# Building a minibinder around a KaiB phenylalanine

A phenylalanine in a loop of the circadian clock protein KaiB, from Candidatus Accumulibacter, lies among the helices of a 76-residue minibinder.

Target sequence: MSKLQLTLYVAGVNDEIRQQVASLGRTMDTEVGLDNWVLDVVDVLEEPEKALQGDVFATPTLVRLVPLPVLKLLGAISQSEKILSIIASDGTGGEGG

Starting binder: DNEEIIILFDEDENIESVIEKNARIYYEVIKELKKRGLDVNLKEFVEKLEKVKDEDVRKFVEKFVEKFKELIEEEE

Predicted structure:
Amino acid sequence: MSKLQLTLYVAGVNDEIRQQVASLGRTMDTEVGLDNWVLDVVDVLEEPEKALQGDVFATPTLVRLVPLPVLKLLGAISQSEKILSIIASDGTGGEGG
Amino acid sequence: DNEEIIILFDEDENIESVIEKNARIYYEVIKELKKRGLDVNLKEFVEKLEKVKDEDVRKFVEKFVEKFKELIEEEE
């Protein structure tokens, strides 16, 4: 079974980022399931090599690596339910499908 | 083109300000890599960004590159 594989690129991890990550995690637990997602957080200022390897140019950026195709959401970290409706949509697995 | 890029900022956010902030962030990333002795190919970085076909993303990239070049000139 494919698992949602996500990386979040940020510039500095502060309380706002921590709260937004926690909110996203709770929404993923509810909508995707506890064992069906993974999130890695990369601070571009602390890990500049990873920042360049990720081919991103904005923070925050949430990247869905799995399932393909790769999806990058620039700037959208504050609305967990909207974000998840976009990243969990694989185009064919919806209702009635 | 095996990836999709979506820009999702709140309507209250000034997109120009977001672009400038991110150009400054990545300028600092490049400076840190140079301090570590790593030579970063800026032309290759920009070329990857310019391959994006989405019109909104392309506009973002163009303004990002413009501000990025300004920061390099100011550093001199």
């Amino acid at each position: 079974m494919s698992k949602l594989q996500l990386t979040l690129y940020v510039a500095g991890v502060n309380d706002e980022i921590r709260q937004q990550v926690a909110s996203l995690g709770r929404t993923m637990d509810t909508e995707v399931g506890l064992d069906n997602w993974v999130l890695d957080v990369v601070d571009v200022l602390e890990e500049p090599e990873k920042a360049l390897q990720g081919d991103v140019f904005a923070t925050p950026t949430l990247v869905r690596l799995v399932p393909l195709p790769v999806l990058k959401l620039l700037g959208a970290i504050s609305q967990s339910e909207k974000i998840l409706s976009i990243i969990a949509s694989d185009g064919t697995g919806g209702e009635g499908g | 083109d095996n990836e999709e890029i979506i820009i999702l900022f709140d309507e209250d956010e000034n997109i120009e300000s977001v672009i400038e902030k991110n150009a400054r962030i990545y300028y600092e990333v490049i400076k840190e890599l140079k301090k570590r002795g790593l030579d970063v190919n800026l032309k290759e970085f920009v070329e990857k960004l310019e391959k994006v076909k989405d019109e909104d993303v392309r506009k973002f990239v163009e303004k990002f590159v413009e501000k990025f070049k300004e920061l390099i000139e100011e550093e001199e």

Besides surrounding this residue, target F57, the binder pairs its strand with target residues V70 to A76 and lays its first helix against target P48 and L52. All structures, and all verdicts on whether binding rises, falls or holds, come from computation rather than measurement. Each trial is compared with the parent sequence, the best design so far, and its substitutions are kept only if it ranks higher.

## I5W

What happens when tryptophan replaces an isoleucine in the binder's strand? I5W is predicted to be advantageous and is kept. The larger side chain retains contact with target K72 and L74 and also reaches V56 and F57, probably helping by bridging the target's strand and loop.

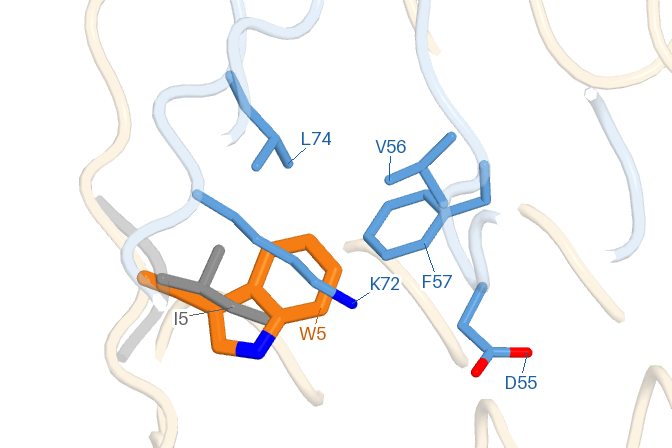
I5W, with the old side chain gray, the new one orange, and target residues including V56, F57, K72 and L74 blue. Dashes in these pictures mark polar contacts in a single prediction; only those that persist from model to model count as bonds in the text.

## E4D/V61I

Do a shorter acid in the strand and a larger branched residue in the third helix matter? E4D/V61I ranks about level, so the parent sequence stands. Binder D4 preserves the backbone hydrogen bonds to target V70 and K72, while binder I61 meets target F57 as valine did.

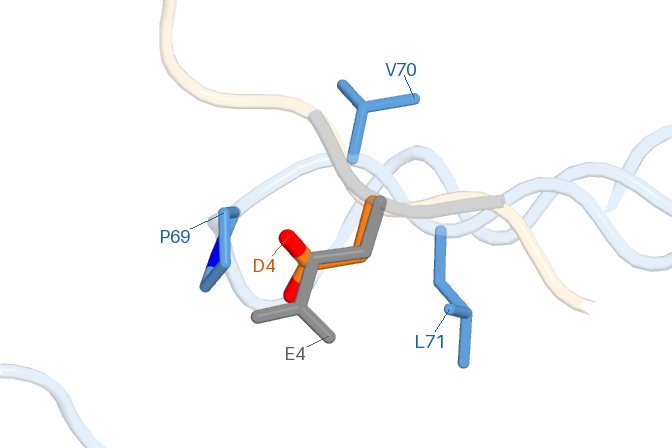
E4D beside target P69, V70 and L71.

## E3L/L33R/F60I

How does the binder take losing an acid, gaining an arginine and giving up a ring? E3L/L33R/F60I ranks lower. Binder R33 gains a salt bridge to target E49, but position 3 loses its own to target K72, and binder E32 and R36 no longer rest on target P48. Binder I60 still touches target F57. No substitution can be blamed alone.

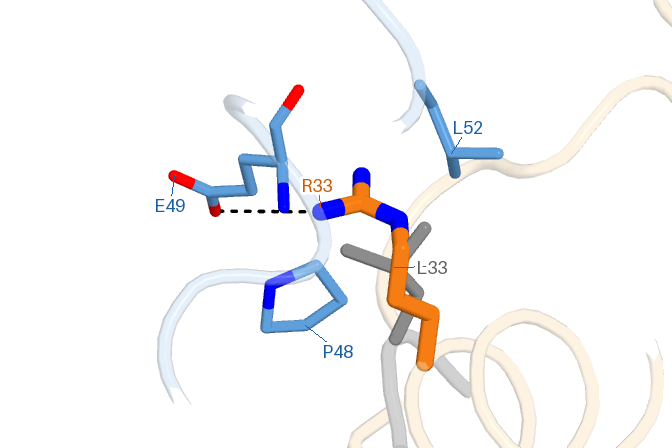
L33R with target P48, E49 and L52.

## Y26F

Does the tyrosine at binder position 26 need its hydroxyl? Y26F is predicted to be tolerated, though it is not kept. This first-helix residue loses a hydrogen bond to the backbone of target V56, perhaps offset by new ring contacts with target A58 and T59.

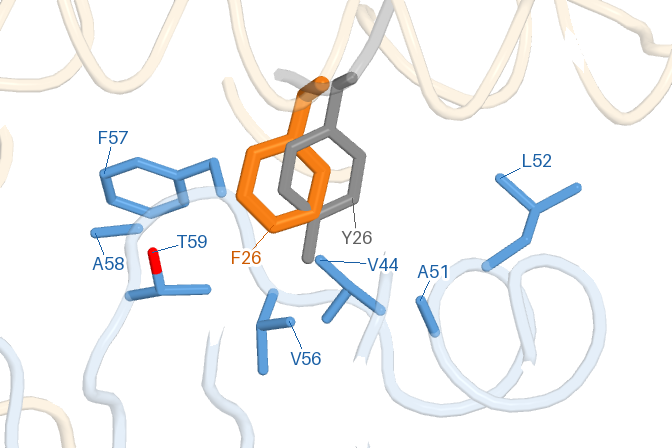
Y26F near target V56, F57, A58 and T59.

## L8N/L38K

What if leucines in the strand and a loop turn polar? L8N/L38K is expected to enhance affinity, and both substitutions join the parent sequence. Binder N8 trades contact with target I86 for an added hydrogen bond to the backbone of target A76. Binder K38 stays against target E49 and now pairs with its charge. Either could supply the gain.

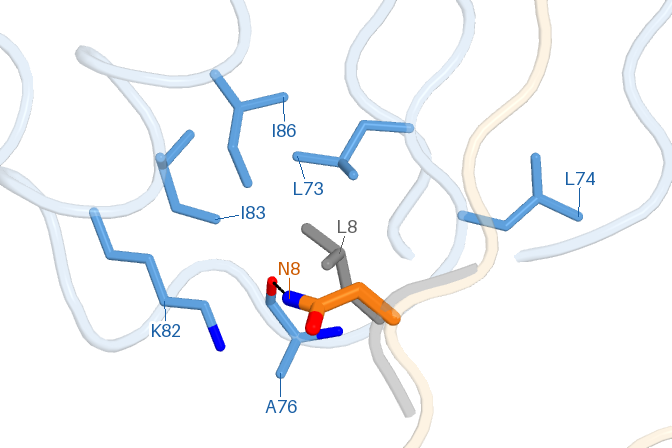
L8N among target L73, A76, K82 and I86.

## I25Q/E32Q/R36P

What do two glutamines and a proline do in the first helix? I25Q/E32Q/R36P is predicted to be severely damaging. Binder Q25 exchanges nonpolar contact with target A11 for a hydrogen bond to target T59. Binder positions 32 and 36 leave target P48, and the arginine's bond to the backbone of target E46 disappears. Proline may also distort the helix.

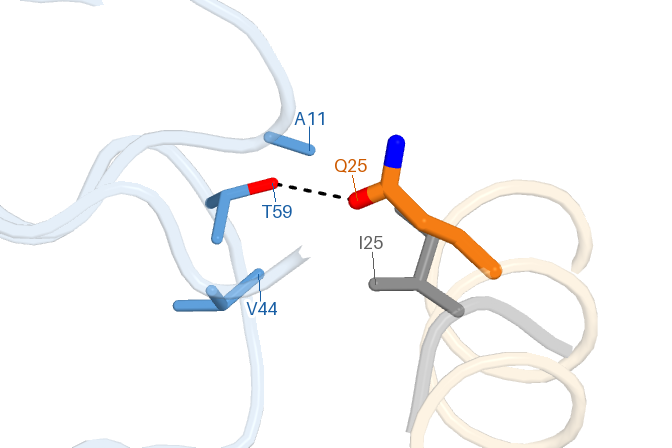
I25Q with target A11, V44 and T59.

## E4I/N8L/K38Y

How does a more hydrophobic strand and loop fare? E4I/N8L/K38Y ranks lower. Binder I4 gains target L71 and binder L8 regains target I86, but the extra hydrogen bond to target A76 and the salt bridge to target E49 both go. Losing those polar links plausibly outweighs the added packing.

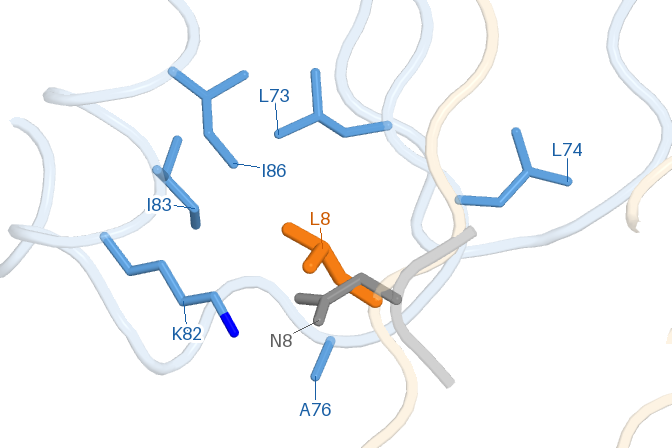
N8L beside target L73, A76 and I86.

## V61R

What follows from putting arginine in the third helix? V61R is expected to reduce affinity. Binder position 61 still touches target F57, so lost contact is not the explanation. More likely, a charge is costly within the nonpolar cluster around that ring.

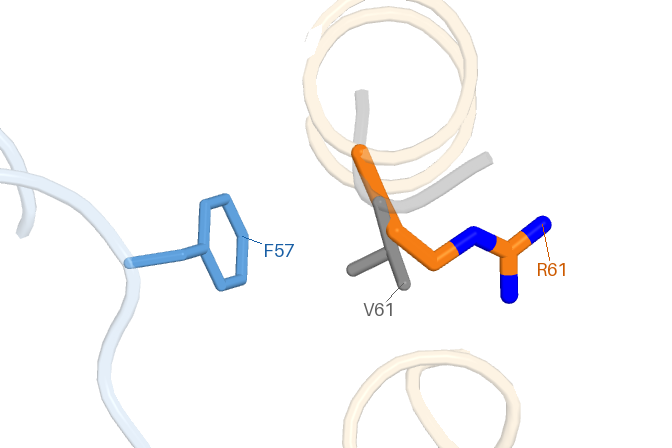
V61R next to target F57.

## Y26W/V29N/V61L

How do a bigger ring, an amide and a leucine work together in the helices? Y26W/V29N/V61L is predicted to be damaging. Binder W26 adds a hydrogen bond to the backbone of target F57, and binder L61 stays against that residue. Binder N29, however, loses target V44 and L52, suggesting that an amide suits this nonpolar patch poorly, although its effect is not isolated.

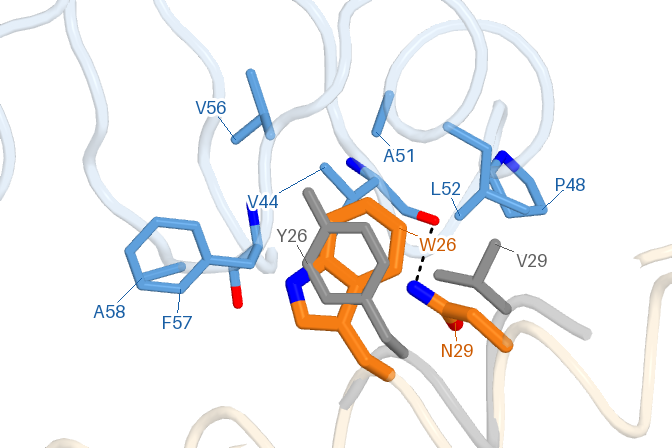
Y26W and V29N with target V44, P48, L52 and F57.

## F64L

Is leucine interchangeable with phenylalanine in the third helix? F64L ranks lower. Both side chains reach target F57, but the aromatic one may fit it, or the binder's own core, more fully. Elsewhere, binder V29 slips off target L52.

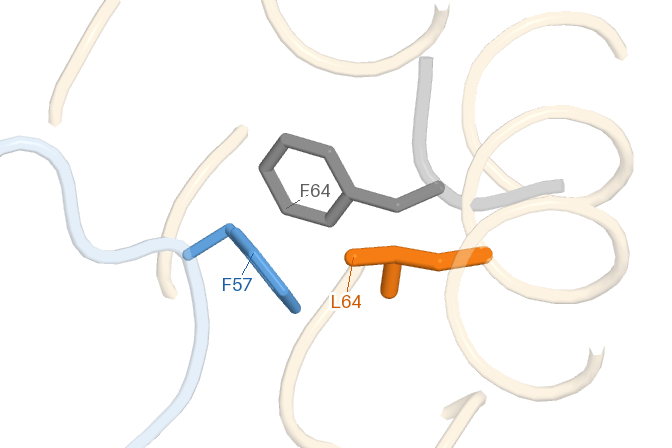
F64L beside target F57.

## N8D/L33I

What comes of an acid in the strand and a leucine isomer in the first helix? N8D/L33I is predicted to be tolerated, leaving the parent sequence unchanged. Binder D8 gives up target L73 and the extra bond to target A76, but forms a possibly compensating salt bridge with target K82. Binder I33 keeps the leucine's partners.

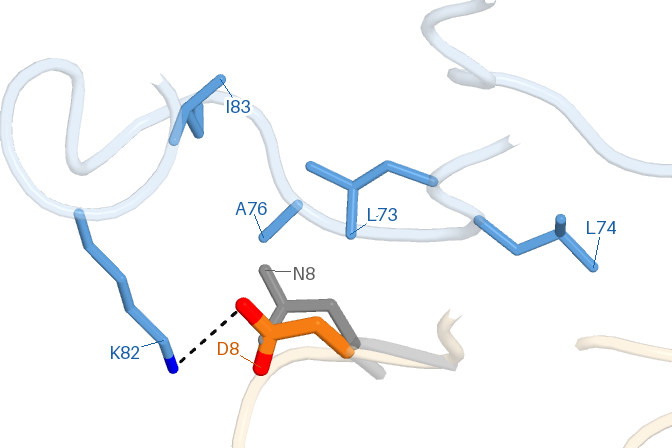
N8D near target L73, A76 and K82.

## Y26F/K38Y

What if the first helix drops its tyrosine hydroxyl while the loop lysine becomes aromatic? Y26F/K38Y is expected to reduce affinity. Binder F26 shifts from target A51 toward A58 and T59, while binder Y38 touches target E49 without a salt bridge. Since Y26F alone was neutral earlier, the missing charge is the likelier cause.

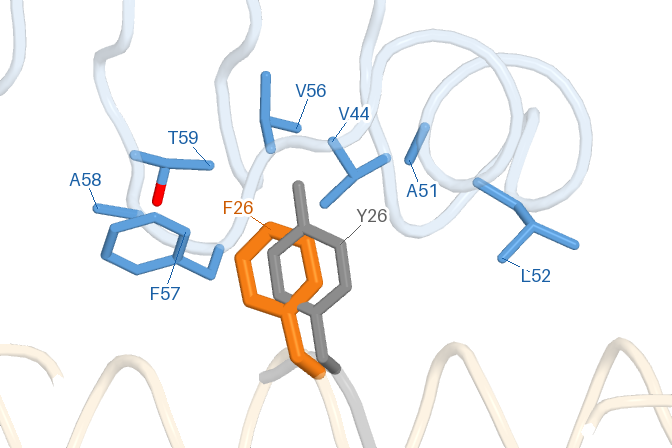
Y26F among target A51, F57, A58 and T59.

## E4I/L42Y/E75D

How does isoleucine in the strand do alongside substitutions in the second and third helices? E4I/L42Y/E75D ranks higher, and all three are carried forward. Binder I4 keeps the strand pairing, adds contact with target L71 and removes an acid from beside target D90. That is a plausible source of the gain, though binder Y42 and D75, which lack stable target contacts, could act through the fold.

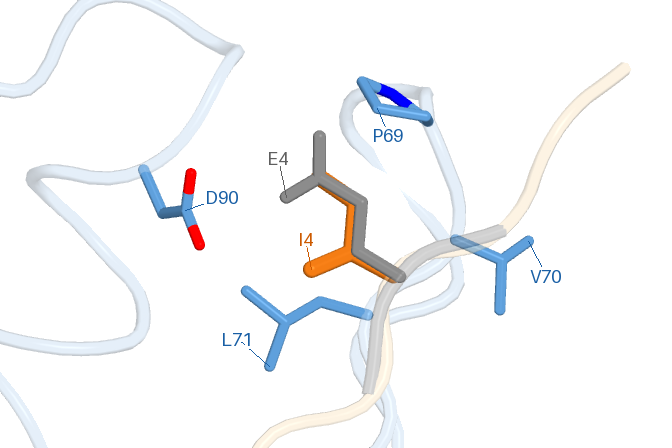
E4I with target P69, V70, L71 and D90.

## Y26F

Does the hydroxyl matter in this new parent sequence? Y26F is expected to leave affinity about the same, so tyrosine stays. The phenylalanine holds target F57 and exchanges target A51 for V56, A58 and T59, apparently an even trade.

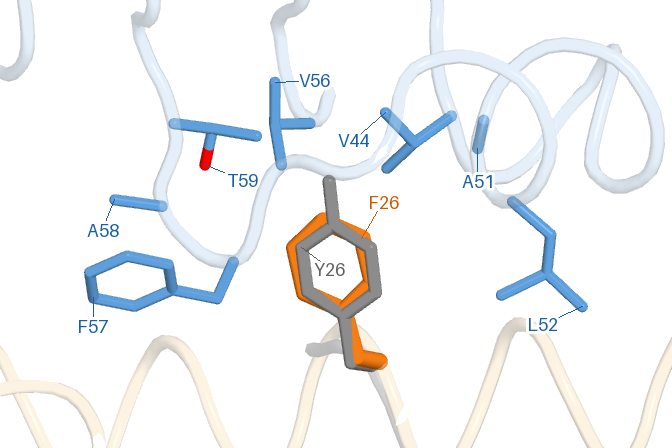
Y26F beside target A51, V56, F57, A58 and T59.

## D10W/V57M

What does extra bulk in a loop and the third helix bring? D10W/V57M is predicted to be damaging. Binder D10 only grazes target A76, and tryptophan there finds no lasting partner. Binder M57 keeps target F57 and adds L74, while binder L49 loses target V56. These contacts do not clearly explain the result.

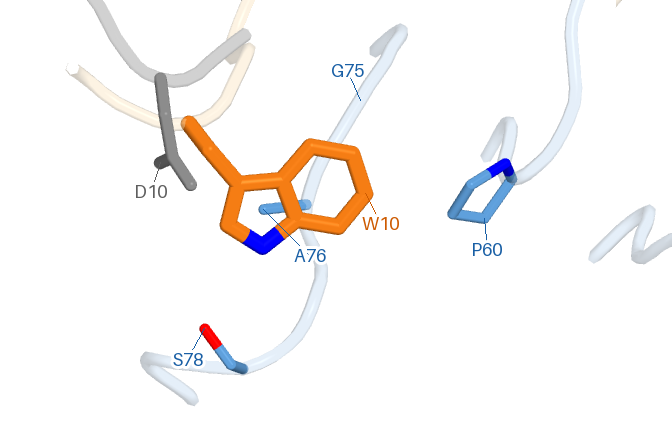
D10W near target G75, A76 and S78.

## E3F/V29Y

How do aromatic rings fare near the binder's N terminus and in its first helix? E3F/V29Y ranks far lower. Binder F3 touches target K72 but cannot form the salt bridge, and binder Y29 loses target A51 and L52. Tyrosine may be too large here, which would fit binder R36 losing its bond to target E46, but either substitution could be responsible.

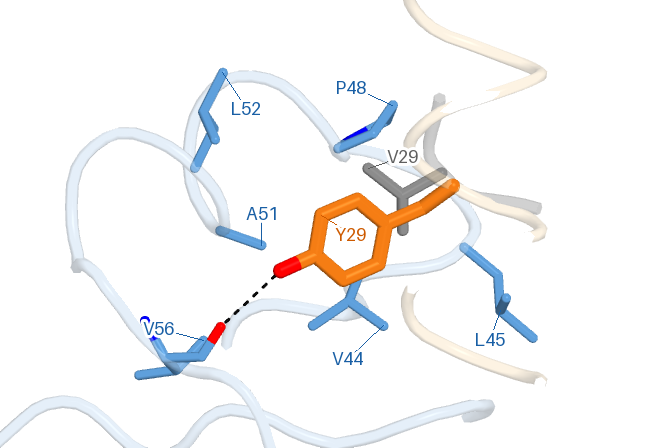
V29Y with target V44, P48, A51 and L52.

## I7N

Does it matter if position 7 of the binder's strand turns polar? I7N is predicted to be tolerated but is not adopted. Both side chains merely brush target L74, so there is probably little to lose.

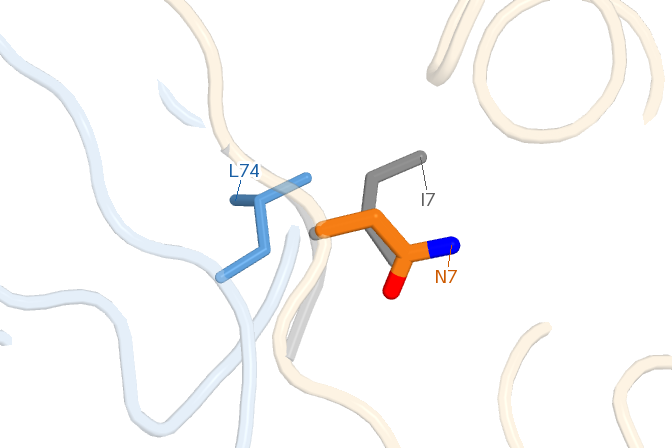
I7N beside target L74.

## What the predictions favor against KaiB

The best design carries E4I/I5W/L8N/L38K/L42Y/E75D. It ranks far above the starting binder, and its interface is modelled with confidence.

Final binder: DNEIWIINFDEDENIESVIEKNARIYYEVIKELKKRGKDVNYKEFVEKLEKVKDEDVRKFVEKFVEKFKELIEEDE

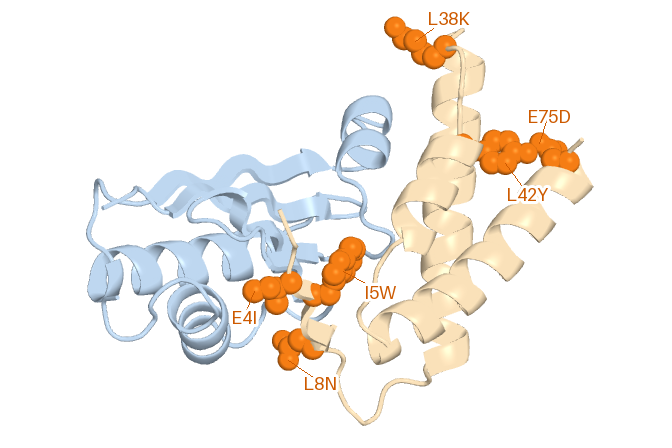
The final complex, with the target pale blue, the binder pale orange and side chains that differ from the start as orange spheres.

The predictions favor a binder strand paired with target V70 to A76, with tryptophan at binder position 5 reaching target V56 and F57. On the evidence of combined substitutions, they also favor a nonpolar residue at binder position 4, asparagine or aspartate at 8, and complementary charges: binder E3 for target K72 and binder K38 for target E49.

Around target F57, the preferred binder offers tyrosine or phenylalanine at 26, a branched nonpolar residue at 61 and phenylalanine at 64. Along the first helix, the best design retains binder I25, V29 and L33 for nonpolar packing and R36 for a hydrogen bond to the target backbone.

The predictions argue against arginine at binder position 61 and leucine at 64. Less certainly, because these came with other substitutions, they discourage a polar or bulky residue at 29, proline at 36, and giving up the salt bridges at 3 and 38.